Designing a minibinder against a Cyclobacteriaceae cAMP-binding domain

The target is a Cyclobacteriaceae protein annotated as the cAMP-binding domain of CRP or a regulatory subunit of cAMP-dependent protein kinases.

Target sequence: MKNLPFEILGNKNYAHLGNQVSELEMDKGVFLYQPPQRITPIYEIVQGSVKIGAYSPEGDEVCYDILKPGDFFGNLQYLNGQFSEFSKTLTSARLRAYDHSFFKKIILEIPEIGEWFNYQVVSRWCRAEDRLFAVRSLDAIEKVKRILPHFQETISDAQGINHHLMSLITYQDIADLTGLTRQTVSKVLKDELVGRPKLSGRTRQKA

Starting binder: MDEEKRERIRRYLRFFWQFRDRAERRFRRARGHKGSGNPADAELLARQFRQQFYQVVSFLEDILREDEEKE

Predicted complex (target, then binder):
Amino acid sequence: MKNLPFEILGNKNYAHLGNQVSELEMDKGVFLYQPPQRITPIYEIVQGSVKIGAYSPEGDEVCYDILKPGDFFGNLQYLNGQFSEFSKTLTSARLRAYDHSFFKKIILEIPEIGEWFNYQVVSRWCRAEDRLFAVRSLDAIEKVKRILPHFQETISDAQGINHHLMSLITYQDIADLTGLTRQTVSKVLKDELVGRPKLSGRTRQKA
Amino acid sequence: MDEEKRERIRRYLRFFWQFRDRAERRFRRARGHKGSGNPADAELLARQFRQQFYQVVSFLEDILREDEEKE
Repeated sequence: MKNLPFEILGNKNYAHLGNQVSELEMDKGVFLYQPPQRITPIYEIVQGSVKIGAYSPEGDEVCYDILKPGDFFGNLQYLNGQFSEFSKTLTSARLRAYDHSFFKKIILEIPEIGEWFNYQVVSRWCRAEDRLFAVRSLDAIEKVKRILPHFQETISDAQGINHHLMSLITYQDIADLTGLTRQTVSKVLKDELVGRPKLSGRTRQKA
Repeated sequence: MDEEKRERIRRYLRFFWQFRDRAERRFRRARGHKGSGNPADAELLARQFRQQFYQVVSFLEDILREDEEKE
């Protein structure tokens, strides 16, 4: 999917965007922000993938979402010191950083960008709602099955290399997204694969 | 002119409040958490969801407020 806001801005003769929109290239494993940092631009992913999370009381990373090209992230609004999110690249990434006031302006002024924003927010919330529902579910297998489709997509990184999203996340990330332990996730994924015809893994039959 | 733009933002706000109400009803109907997962992670996820919701709503309300102040 194209990065629609930037294309729309070009079509509306916003050619002089230098201080309002910038492009960045980041290596894999780099934090774009993390606590105590609270002021961020609004980032849009052009290429690559970014993990969004927070820190548990014990200081461990907890994954909230895995973002892909076309997604945006960053602190939309300061709410009484309640921005505790981190963002970390899972691949090399090419990003656009929007000035916060400019981002507000274009959402108000340009209906197509407003509709894009609305769609992005709804999509993010639908994924978050599914995770909250899964955490409350009694069925560990069903919890994992609900999130697997989100990771069946292939994306390109900033170097043009393709990655299957499943290959970018860990069993611990899946555990965070489902509210299960890493050990339970590993067991469910192994059991899910047993007895299925192999498409990409083991193909030989043992006697 | 600007009232059409403001009404579009108000439409987004109305939709997001309705969406939150649906999500909260669905969440309340879900059975209790079971299994060996970390309950602190579940609470953290719920807090994150609510924070993101209020960030978006506050962001849109600021757009409306700032536009009115220019008039």

Every structure and binding outcome here is a computed prediction, not a measurement.

1. What does F16Y/L44M do to the starting binder? The pair is predicted to be beneficial and becomes the running best. In the binder's first helix, Tyr16 keeps phenylalanine's packing against target Asn118, Val121 and Trp125, and adds a hydrogen bond to Asn118. In the second helix, the longer Met44 reaches target Tyr64 as well as Val62. Either gain could be responsible.

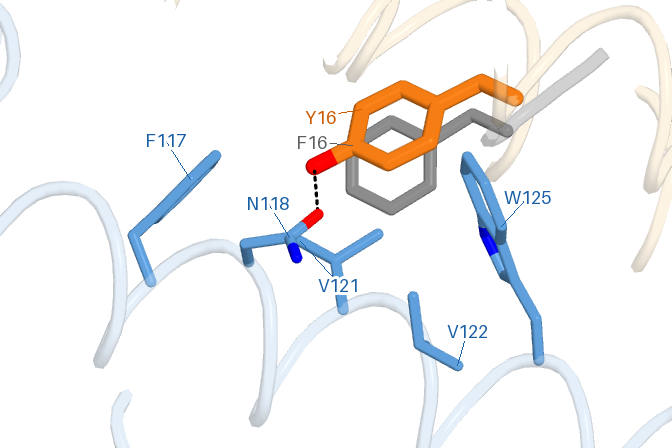
F16Y beside target Asn118, Val121 and Trp125, with the old side chain gray, the new one orange and target residues blue. In every panel, a dashed line is a polar contact in that particular model; only those that persist from model to model count as bonds in the text.

2. How does A30N/K34E/Q55W fare? It is predicted to be deleterious and is dropped. Binder loop residue Glu34 gains a salt bridge to target Arg136, but Asn30 loses its packing there. Trp55 gives up glutamine's hydrogen bond to target Asn75 and its packing on Leu76 and Gln77, touching Phe83 instead. These losses may outweigh the new charge pair.

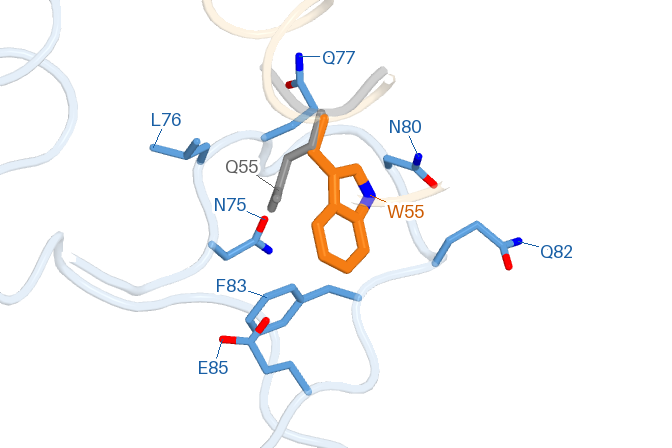
Q55W among target Asn75, Leu76, Gln77 and Phe83.

3. What about F19M/S36E/S58A? The predicted effect is neutral, so the running best stands. Met19 stays on target Trp125 while swapping Cys126 for Val122. In the binder's loop, Glu36 adds contacts with target Asp139 and Lys143, whereas Ala58 lacks the hydroxyl that bonded to target Gln77. Gains and losses may cancel.

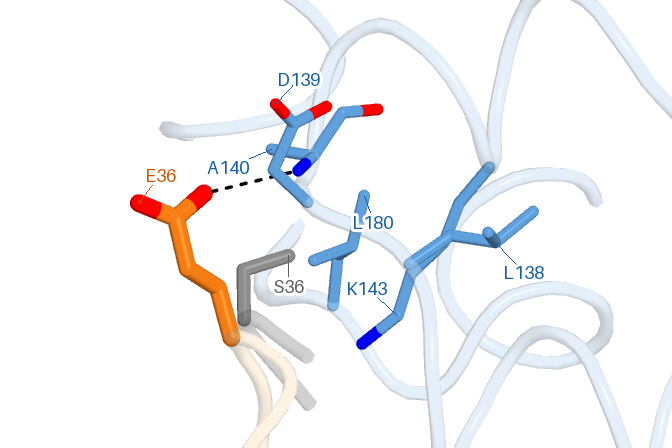
S36E near target Asp139, Ala140 and Lys143.

4. Does K5R/Y12M/F27L change anything? This first-helix variant is also predicted to be neutral and is not kept. Arg5 loses lysine's salt bridge to target Glu109, and Met12 loses tyrosine's hydrogen bonds to target Gly114 and Glu115. Leu27 still covers target Leu132 and adds Phe133. Those polar contacts therefore seem dispensable, at least in this combination.

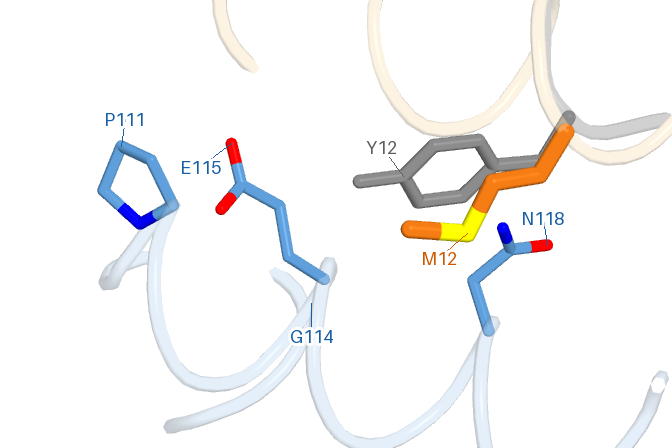
Y12M beside target Gly114, Glu115 and Asn118.

5. What happens with A23K/R26M/A42G? The prediction is again neutral, leaving the running best in place. Met26 cannot keep arginine's salt bridge to target Glu129, but Lys23 forms one from a helical turn away, which plausibly compensates. Gly42, like the alanine before it, only grazes the target.

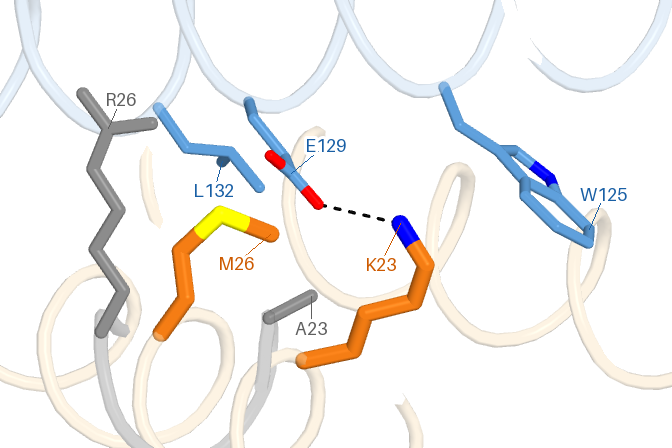
R26M and A23K near target Trp125, Glu129 and Leu132, with the old binder laid onto the new pose.

6. How does the binder respond to A23D/G35A/F59M? The variant is predicted to be strongly deleterious and is discarded. It yields no reliable model of the complex, so only the old contacts offer clues. Asp23 would put a negative charge beside target Glu129. Met59 replaces a ring nestled among target Leu76, Phe103, Ile107 and Phe117, and Ala35 may restrict the binder's loop.

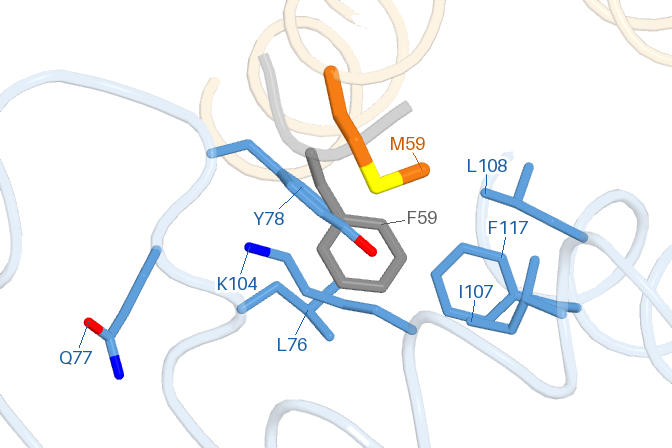
F59M with target Leu76, Lys104, Ile107 and Phe117.

7. And Y12I/D41L/F53Y? This too is predicted to be strongly deleterious, with no dependable docked structure, and is set aside. Originally, Tyr12 lies against target Gly114, Glu115 and Asn118, Asp41 against Gly179, and Phe53 against Trp125. Since methionine was tolerated at position 12, losing tyrosine's hydrogen bonds seems an insufficient explanation. Isoleucine's branched shape or either accompanying mutation could matter.

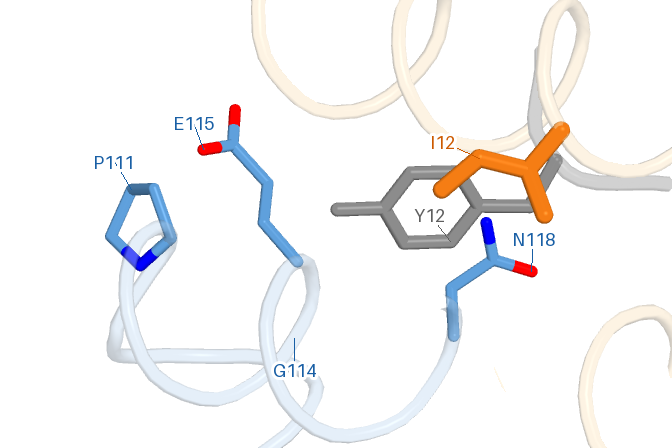
Y12I with target Gly114, Glu115 and Asn118.

8. What comes of R8Y/S36F? A strongly deleterious effect is predicted, and the running best stays. Tyr8 retains arginine's hydrogen bonds to the backbone of target Ile107 and Leu108. Phe36 trades a hydrogen bond to target Ala140 for packing on Asp139, while binder Lys5 loses its salt bridge and Tyr12 its bonds to the target backbone. These changes do not readily explain so large a drop.

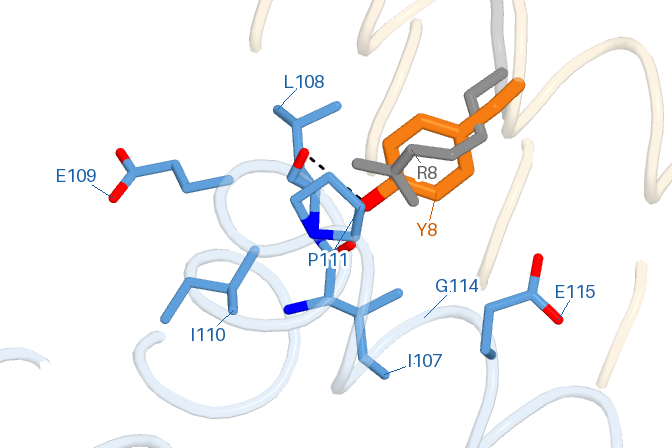
R8Y beside target Ile107, Leu108 and Pro111.

9. Where does Y16W/S58A lead? It is predicted to be deleterious and is not adopted. Trp16 still hydrogen-bonds to target Asn118, but binder Val56 loses its packing on target Phe117 and Trp125. Ala58 again forfeits the bond to target Gln77. Because S58A appeared earlier in a neutral variant, suspicion leans toward the larger ring, which may crowd the site.

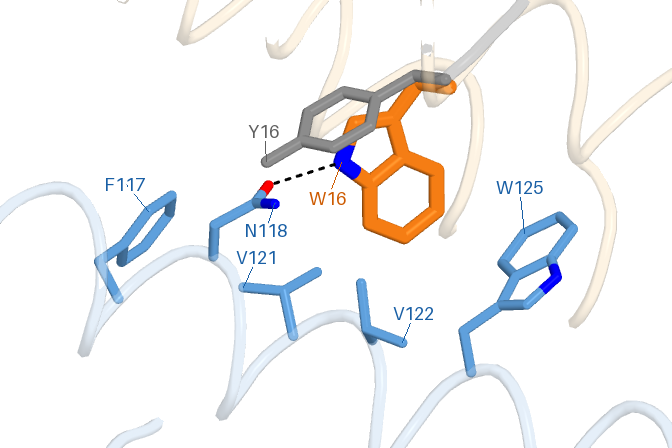
Y16W among target Asn118, Val121, Val122 and Trp125.

10. What is the effect of Y54F/F59W/D67E? These second-helix mutations are predicted to be strongly deleterious together and are dropped. Phe54 picks up target Trp125, while Glu67 lets go of target Leu108. Trp59 loses phenylalanine's contacts with target Leu76, His100, Phe103 and Phe117, meeting Tyr78 and Leu108 instead. Tryptophan may be too big for that largely hydrophobic pocket.

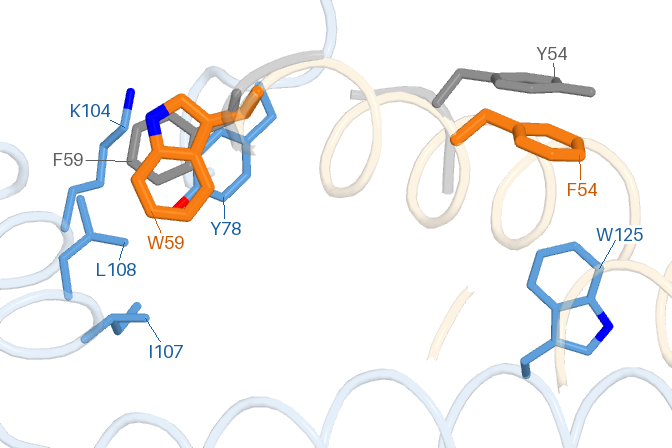
F59W and Y54F with target Tyr78, Ile107, Leu108 and Trp125, the old binder laid onto the new pose.

11. How does K5R/A23L/A42D compare? It is predicted to be beneficial and takes over as the running best. Where alanine touched only target Glu129, Leu23 also reaches the hydrophobic Leu132 and Phe133. Asp42 packs against target Val135 and forms a salt bridge with Arg136, replacing one from binder Glu43. Arg5 keeps target Leu108 but loses Glu109, so the other two mutations look the likelier contributors.

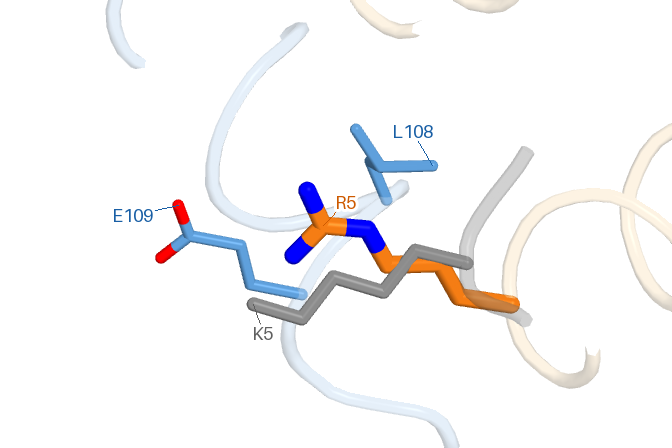
K5R beside target Leu108 and Glu109.

12. Does F27I/H33Q/M44L make a difference? The variant is predicted to be neutral and is not carried forward. Ile27 keeps target Leu132 but releases Phe133, and Gln33 loses a faint contact with target Arg136. Restoring Leu44 removes the contact with target Val62, suggesting that methionine is not essential in this background.

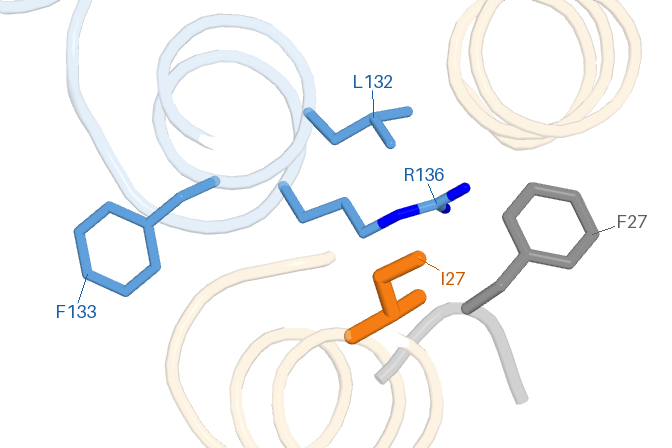
F27I near target Leu132, Phe133 and Arg136.

13. What follows from F27A/Q48H? The predicted result is neutral, and the running best is unchanged. Ala27 gives up nearly all of phenylalanine's packing on target Leu132 and Phe133, perhaps affordably because binder Leu23 covers both. His48 keeps target Tyr64 and adds Glu85, which could also offset the loss.

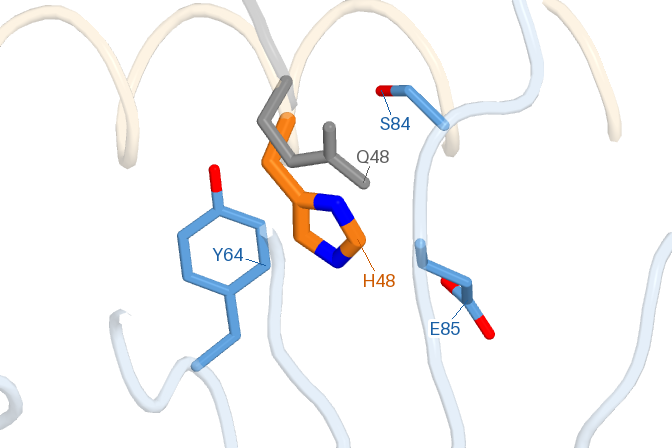
Q48H beside target Tyr64, Ser84 and Glu85.

14. How does Q55Y/D67A turn out? It is predicted to be deleterious and is left behind. Tyr55 contacts target Leu79 and the backbone of Gln82 but loses the hydrogen bond to Asn75. Ala67 scarcely reaches target Leu108, where aspartate packed. Both aromatics tried at position 55 lose Asn75, hinting that glutamine suits this polar site, though neither was tested alone.

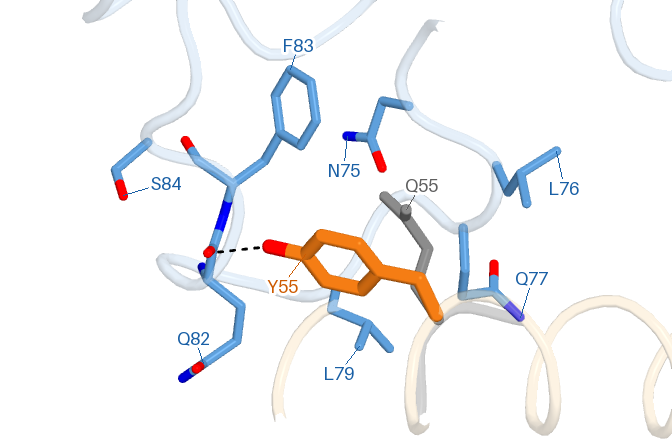
Q55Y among target Asn75, Leu79 and Gln82.

15. What does G32P/F53Y bring? A neutral effect is predicted, so the running best holds. At the end of the first helix, Pro32 gains contact with target Arg136. Tyr53 rests on target Trp125 just as phenylalanine did. Its tolerance here suggests that Y12I or D41L lay behind the drop in variant 7.

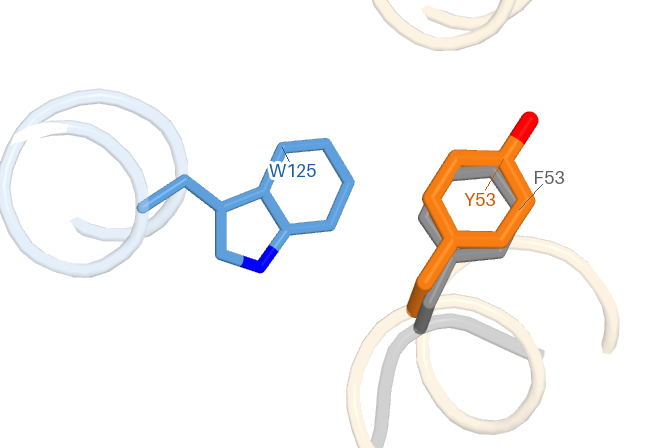
F53Y against target Trp125.

16. What about A30F/F49L/V56F? The combination is predicted to be deleterious and is not kept. Phe30 touches target Phe133 and Arg136, as alanine already did, but loses a backbone hydrogen bond. The smaller Leu49 only brushes target Trp125, while Phe56 gains Leu76 and loses Phe117 and Trp125. Poorer packing around that tryptophan is a plausible cause.

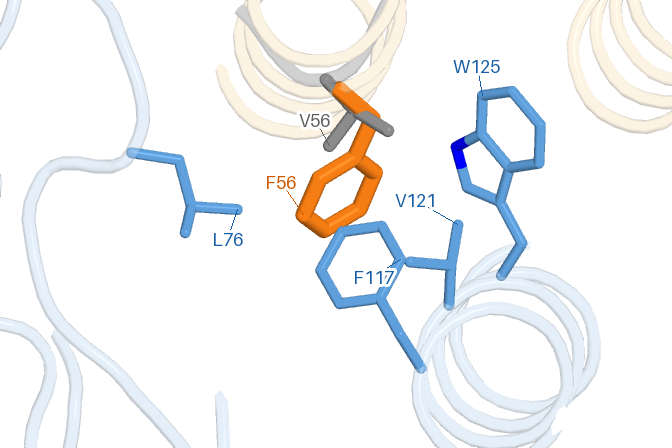
V56F among target Leu76, Phe117, Val121 and Trp125.

The best design overall is variant 11, which carries K5R/F16Y/A23L/A42D/L44M. It has a confidently modelled interface and is predicted to bind better than the starting design.

Final binder: MDEERRERIRRYLRFYWQFRDRLERRFRRARGHKGSGNPADDEMLARQFRQQFYQVVSFLEDILREDEEKE

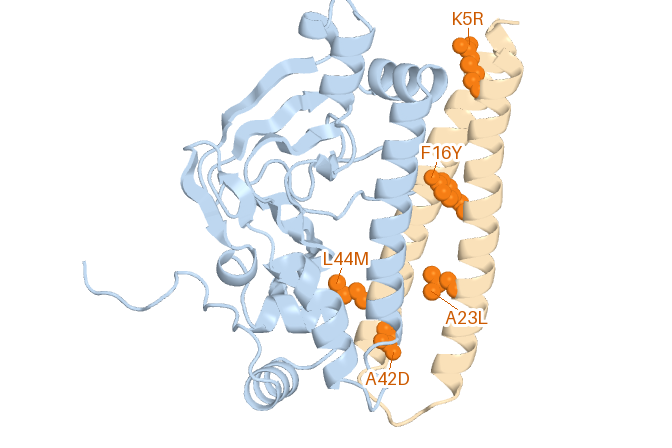
The final complex, with the target pale blue, the binder pale orange and the side chains that differ from the start as orange spheres.

For this target, the predictions favor closely fitted hydrophobic side chains along its helical face. Binder Tyr16, Phe19, Phe49, Phe53 and Val56 surround target Trp125, with Tyr16 also hydrogen-bonding to Asn118. Binder Phe59 fills the pocket formed by target Leu76, Phe103, Ile107 and Phe117, and binder Leu23 covers target Leu132 and Phe133.

Around that core, the favored design has matched polar partners: binder Asp42 for target Arg136, Gln55 for Asn75, Arg8 for the backbone of Ile107 and Leu108, and a positive charge near target Glu129. Binder positions 27 and 44 appear forgiving, and position 53 accepts tyrosine.

The predictions argue against tryptophan at binder position 16, replacing Phe59, aromatics at 8, 55 or 56, a smaller residue at 49, isoleucine at 12 and aspartate at 23. Because the mutations always came in groups, each of these preferences remains an inference.